# Fitting a helical minibinder to a DUF5655 protein

Let's begin with a tyrosine. It stood on a loop of our target, a DUF5655 domain-containing protein from Micrococcales, and both helices of a 63-residue minibinder leaned against it. Every structure and binding outcome here was predicted, and none was measured.

Here is the target: MTDEQRAWTVDDHLRDADPAHVELWRQVVALVEACGPVEVHAHKTTVTFAGTRRGFAGARPTRHGVDGFLDLQREVGPDPRIVHVSPYTKRLFVHRFRITSAADLDDEFAGWVREAYAVGAGAHLS

And the starting binder: QKKKKKKLFQAYFRRQLKYYKKKIRKELAASSSSGISEEEVSEEDIEEKLPQYIGKILFAFDD

Predicted structure:
Amino acid sequence: MTDEQRAWTVDDHLRDADPAHVELWRQVVALVEACGPVEVHAHKTTVTFAGTRRGFAGARPTRHGVDGFLDLQREVGPDPRIVHVSPYTKRLFVHRFRITSAADLDDEFAGWVREAYAVGAGAHLS
Amino acid sequence: QKKKKKKLFQAYFRRQLKYYKKKIRKELAASSSSGISEEEVSEEDIEEKLPQYIGKILFAFDD
Repeated sequence: MTDEQRAWTVDDHLRDADPAHVELWRQVVALVEACGPVEVHAHKTTVTFAGTRRGFAGARPTRHGVDGFLDLQREVGPDPRIVHVSPYTKRLFVHRFRITSAADLDDEFAGWVREAYAVGAGAHLS
Repeated sequence: QKKKKKKLFQAYFRRQLKYYKKKIRKELAASSSSGISEEEVSEEDIEEKLPQYIGKILFAFDD
């Protein structure tokens, strides 16, 4: 109804957040960017990441730490970092995650990010 | 209580996914150059458009 539009920015999600949680968020982004080229899109609700084929992840700092999601071709877990898992498309399961410390960003989590990045490049379509 | 919240999330997510798939199907049918019916829209085309809504769905439940 409203004709008003607002461009959301990454800073909209960071400027009022706990600095420790912003640092965790930057570490999540670093894991995403380590996979390769990525488009970063800010929305009202979160910051999302897209590859050449589609969006594959999102993350924002919250009072809990970093809340986000990863699109994977399989169900992972159980794991305390994974809050929800649901079938989402024919080939994909969305994983809602929450991290609360730098220790949560281990090699296993980085592996999940790499799997999501592959989805962003269209690996699920092969 | 955590098991109940997980069941509530799954029901919520399924309802939201159904709503947005229907919305996308209507949009794709209307935007086709030939004006195809909703039944002719492929599921793959719908699924390609879902990422724009998934963050909204997930974070609305957590709020």

That tyrosine was target Y88, touched by binder L17, L50 and I54. Nearby, binder I54, L58 and F59 gathered around target F69, while binder E48 and D62 formed salt bridges with target R53 and R96. Each new design was made from the best so far, the current lead, and compared with it.

## Along the second helix

The G55→H variant was predicted to bind more strongly. Glycine had only grazed target T45 and F69. Histidine rested against target H43, T46, T48 and F69 and hydrogen-bonded to T45, apparently filling a partly polar gap. This design became the current lead.

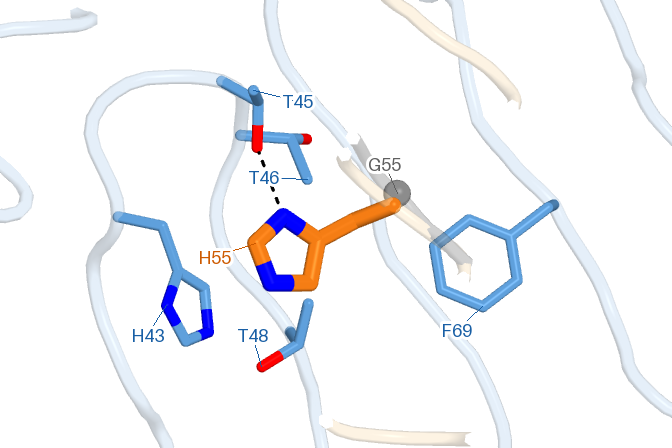
G55→H beside target H43, T45, T46, T48 and F69, with the old residue gray, the new one orange and the target's residues blue. Dashes in these pictures mark polar contacts in a single prediction; the text counts only contacts that most of the models share.

The predicted effect of E47→Q was weaker binding. Glutamine still touched target T89 but lost glutamate's hydrogen bond to the backbone of target K90, perhaps because a neutral amide is a poorer acceptor. Glutamate stayed.

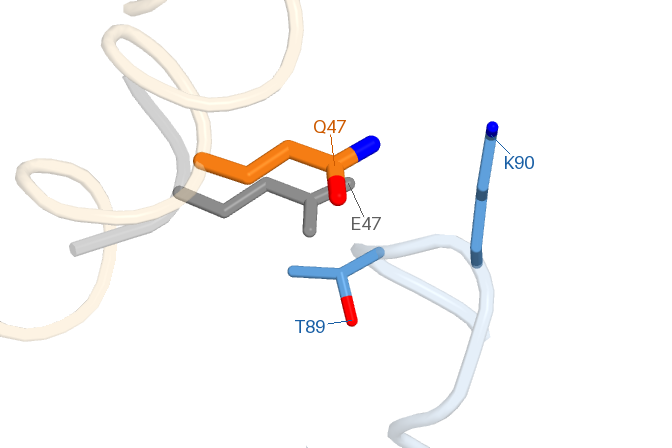
E47→Q beside target T89 and K90.

Together, E47→Y, L50→V, K56→P and F59→Y sharply reduced predicted affinity. Binder Y59 gained a hydrogen bond to target T46, but the bonds from binder positions 47 and 55 to target K90 and T45 disappeared. Proline may have strained the helix, though no edit could be blamed alone.

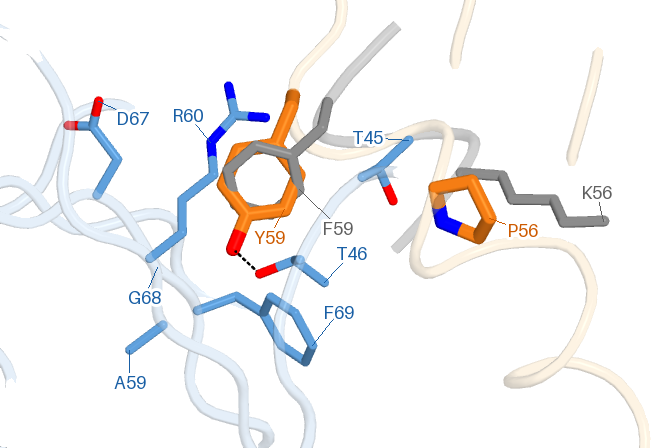
F59→Y and K56→P near target T45, T46, R60, D67 and F69.

According to the model, I54→W increased binding. Tryptophan kept isoleucine's contacts with target F69 and Y88, reached V94 and hydrogen-bonded to D71. Its broad ring and NH donor plausibly suited an aromatic patch with an acid beside it. Nearby hydrogen bonds rearranged, the one to target K90 vanishing, and this became the current lead.

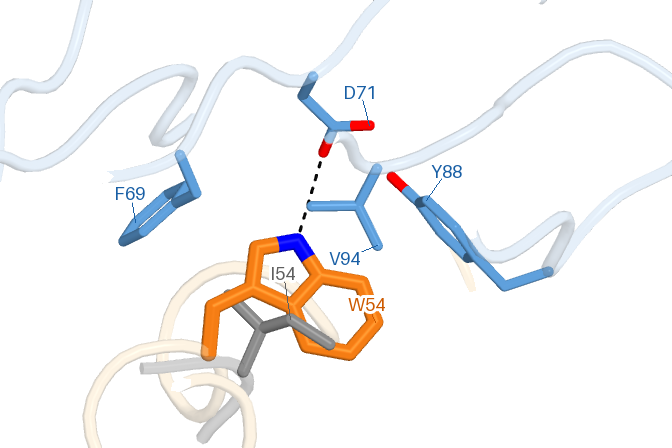
I54→W among target F69, D71, Y88 and V94.

In the prediction, Q52→E made the binder far less sticky. Glutamine had made no lasting contact with the target, and the variant could not be placed reliably, so contacts did not explain the loss.

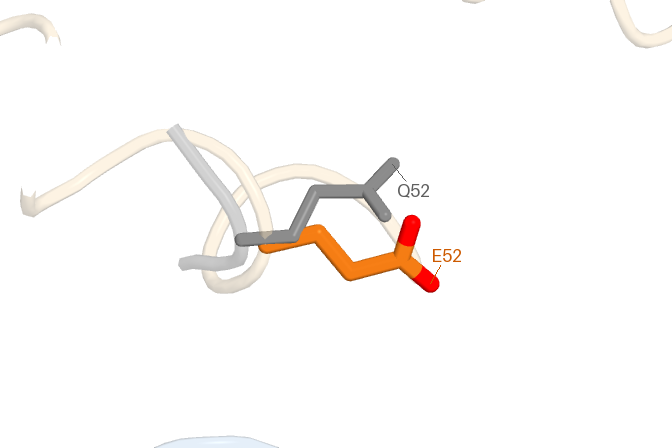
Q52→E laid onto the earlier design's pose, with no target residue near enough to draw.

## The first helix and the edges of the site

The K6→E variant was predicted to bind less strongly. Where lysine had brushed target V83, glutamate hydrogen-bonded to target H84, as did binder D62. Meanwhile, binder L58 slipped off target R96, and binder H55 traded a bond with target H43 for one with T45. The new bonds were evidently not enough, and the edit was set aside.

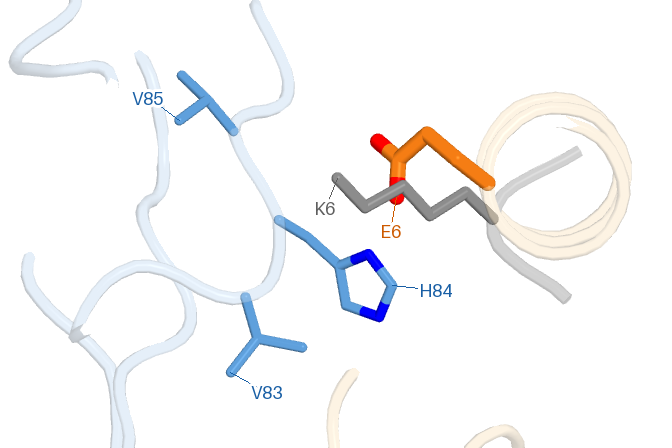
K6→E beside target V83, H84 and V85.

With K56→E, modelled binding was neither stronger nor weaker. Neither side chain held on to the target, which may be why reversing the charge mattered so little. The current lead stood.

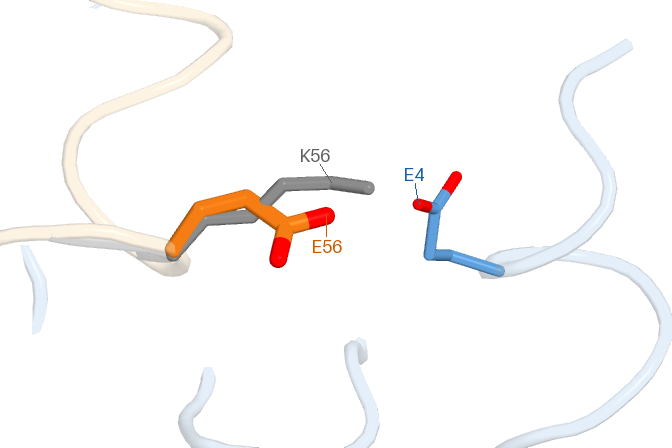
K56→E with target E4.

The combination of K6→L, F13→Y, E47→L and D62→E greatly reduced computed affinity. Binder F13 had nestled against target S86, Y88 and V94, and binder D62 had paired with target R96. The variant had no trustworthy placement, leaving the cause unresolved.

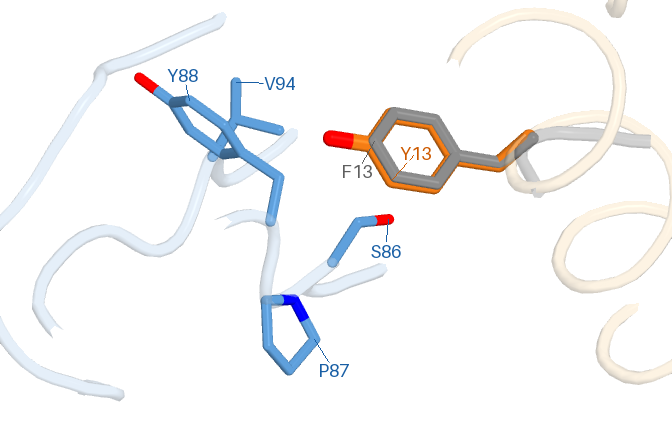
F13→Y laid onto the earlier design's pose, beside target S86, P87, Y88 and V94.

By the model's account, L17→W decreased binding steeply. Leucine had lain against target Y88, whereas the tryptophan design found no dependable fit. Perhaps that side of the tyrosine had no room for so large a ring.

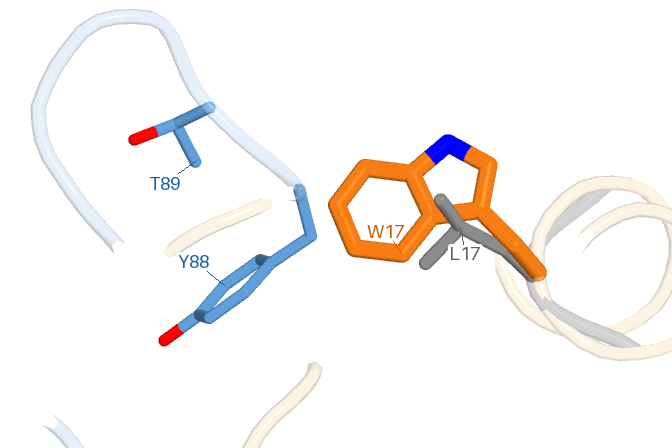
L17→W laid onto the earlier design's pose, beside target Y88 and T89.

As modelled, K6→E, E44→V, H55→G and K56→E together made the binder stickier. Binder E6 again hydrogen-bonded to target H84. Binder V44 lightly touched target R53 and L125, and binder E56 settled against target T45, both from previously idle positions. Glycine gave up histidine's hydrogen bonds.

Notice how much context seemed to matter. Singly, the edit at position 6 had hurt and the one at 56 had been neutral, while histidine at 55 had earlier beaten glycine. Valine was never tried alone, so the credit belonged to the set. All four edits joined W54 in the current lead.

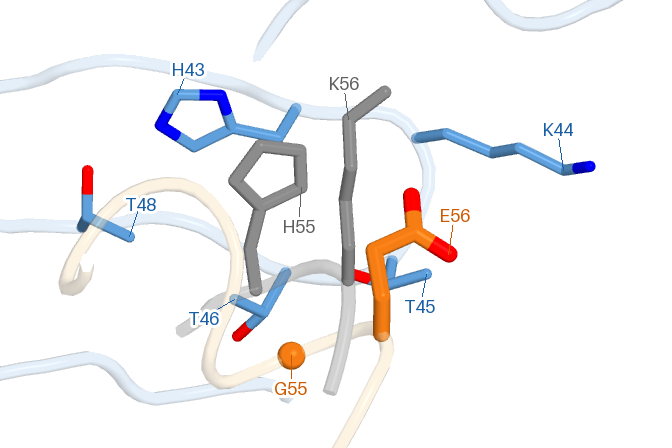
H55→G and K56→E near target H43, K44, T45, T46 and T48.

## Around target R60

The design with F9→I, F13→M, F59→D and D63→Q was predicted to bind far less strongly. Binder F59 had spread across target T46, R60, D67, G68 and R96. Aspartate offered only a salt bridge to R60, while binder position 63 lost its own. In the first helix, I9 let go of target H84, M13 kept only target S86, and E6 and Q10 lost their hydrogen bonds. The damage appeared to span both helices.

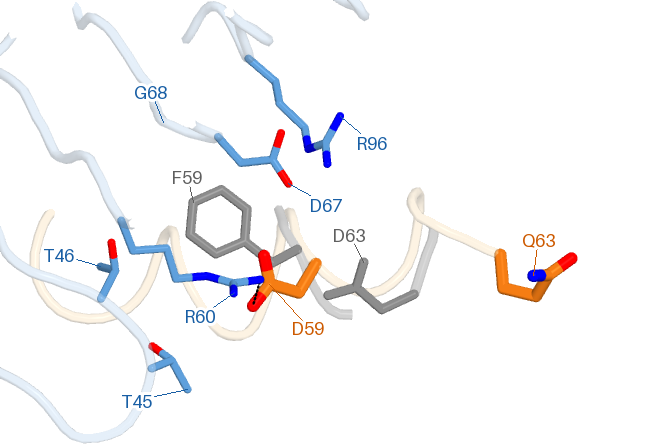
F59→D and D63→Q near target T46, R60, D67, G68 and R96.

The computed effect of F9→I, E48→R, E56→D and F59→H was much weaker binding. This time binder I9 stayed on target H84, although binder E6 lost its bond there. Binder R48 put a positive charge against target R53 and R54, forfeiting the salt bridge, while binder D56 and H59 only skimmed the surface. Any of these could have contributed.

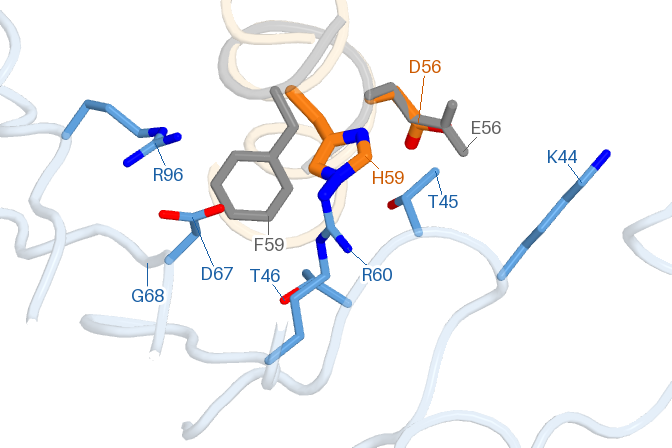
F59→H and E56→D near target K44, T45, T46, R60 and R96.

On its own, F59→R was roughly neutral for predicted affinity. Arginine lost the ring's contacts and sat near the like charge of target R60. However, binder L58 gained contact and a backbone hydrogen bond with target R96, which may have compensated. The current lead kept phenylalanine, though the ring was apparently dispensable.

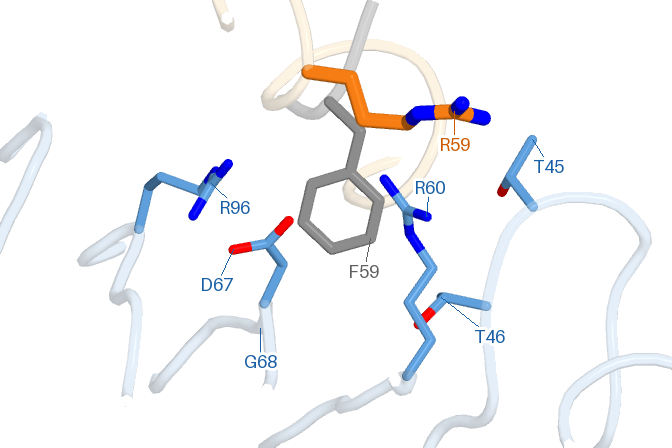
F59→R near target T45, T46, R60, D67, G68 and R96.

## The arginine pair and the aromatic patch

According to the model, E48→Y, L50→F, Q52→N and G55→M greatly decreased binding. Binder M55 reached target T46, R60, G68 and F69, binder N52 met target H43, and binder F50 stayed on target Y88. Tyrosine lost the salt bridge to target R53, but binder E47 gained one to target R54. The contacts gave no clear account of so large a drop.

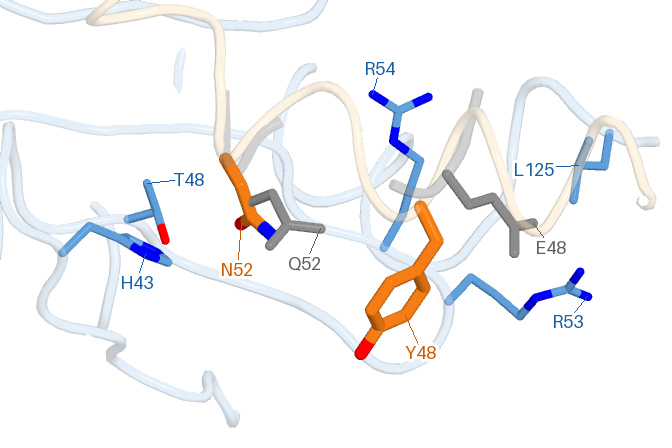
E48→Y and Q52→N near target H43, T48, R53, R54 and L125.

In the prediction, F13→W left the binder less sticky. Tryptophan kept the contacts with target S86, Y88 and V94 and added a hydrogen bond to the backbone of P87, but binder Q10 lost its bond to target S86. The larger ring may have disturbed its neighbour.

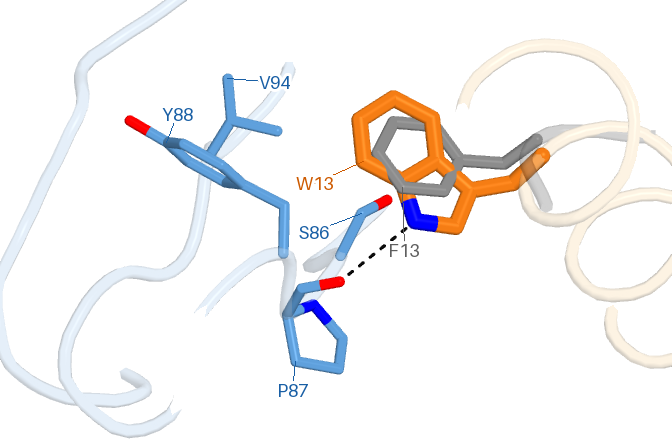
F13→W beside target S86, P87, Y88 and V94.

The E48→D variant was predicted to bind about as strongly as the current lead. Glutamate had formed a salt bridge with target R53. Aspartate bridged both target R53 and R54 and hydrogen-bonded to H124, yet brought no clear gain. Either acid seemed to suit this positive patch, and glutamate remained.

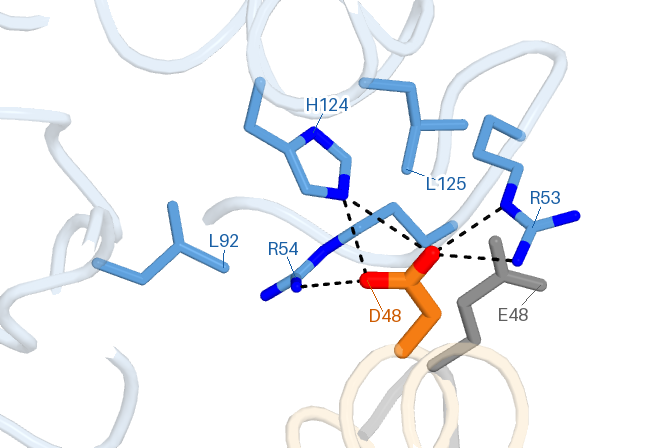
E48→D near target R53, R54, L92, H124 and L125.

The expected effect of reverting with W54→I was weaker binding. Isoleucine still touched target F69 and Y88 but lost V94 and the hydrogen bond to D71, and binder F13 came away from target Y88. Tryptophan had now been preferred in two different backgrounds, and it stayed.

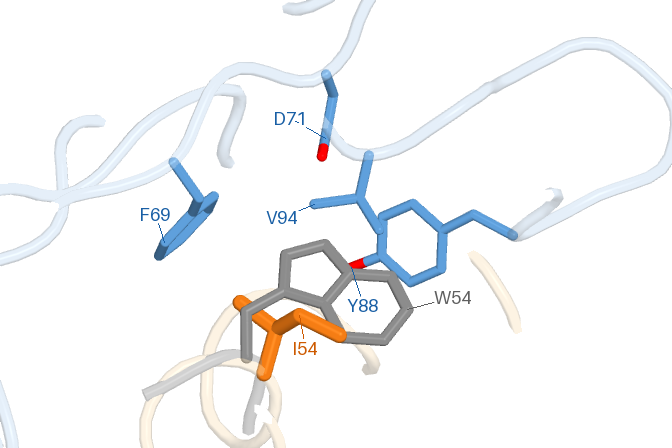
W54→I among target F69, D71, Y88 and V94.

## The whole interface

The best design carried K6→E, E44→V, I54→W and K56→E. Its interface was modelled with confidence, and it was predicted to bind far better than the start.

Its sequence was: QKKKKEKLFQAYFRRQLKYYKKKIRKELAASSSSGISEEEVSEVDIEEKLPQYWGEILFAFDD

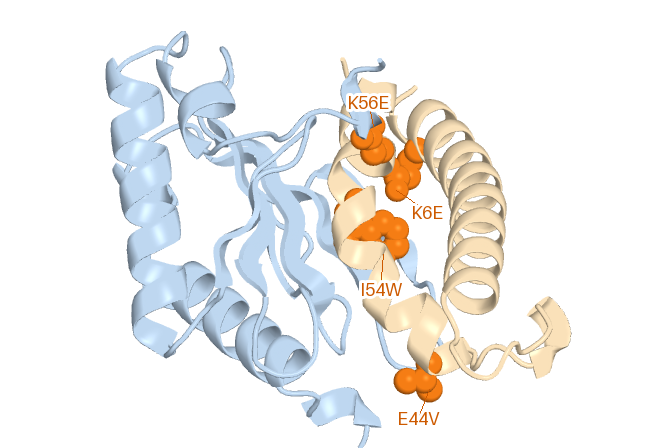
The final complex, with the target pale blue, the binder pale orange and side chains that differ from the start as orange spheres.

So what did this target want? Most clearly, the predictions favored tryptophan at binder position 54, covering target F69, Y88 and V94 while bonding to D71. Binder F13, L17, L50 and L58 completed that hydrophobic centre, with F9 resting on target H84. Around it, the favored design had Q10 hydrogen-bonding to target V85 and S86, and an acid at binder position 48 facing target R53 and R54. Binder position 59 accepted phenylalanine or arginine, while E6, V44, G55 and E56 were favored as a group.

The predictions argued against tryptophan at binder positions 13 and 17, glutamine at 47 and glutamate at 52. Proline in the second helix and removal of the acid at 48 also looked risky, though both were seen only alongside other edits.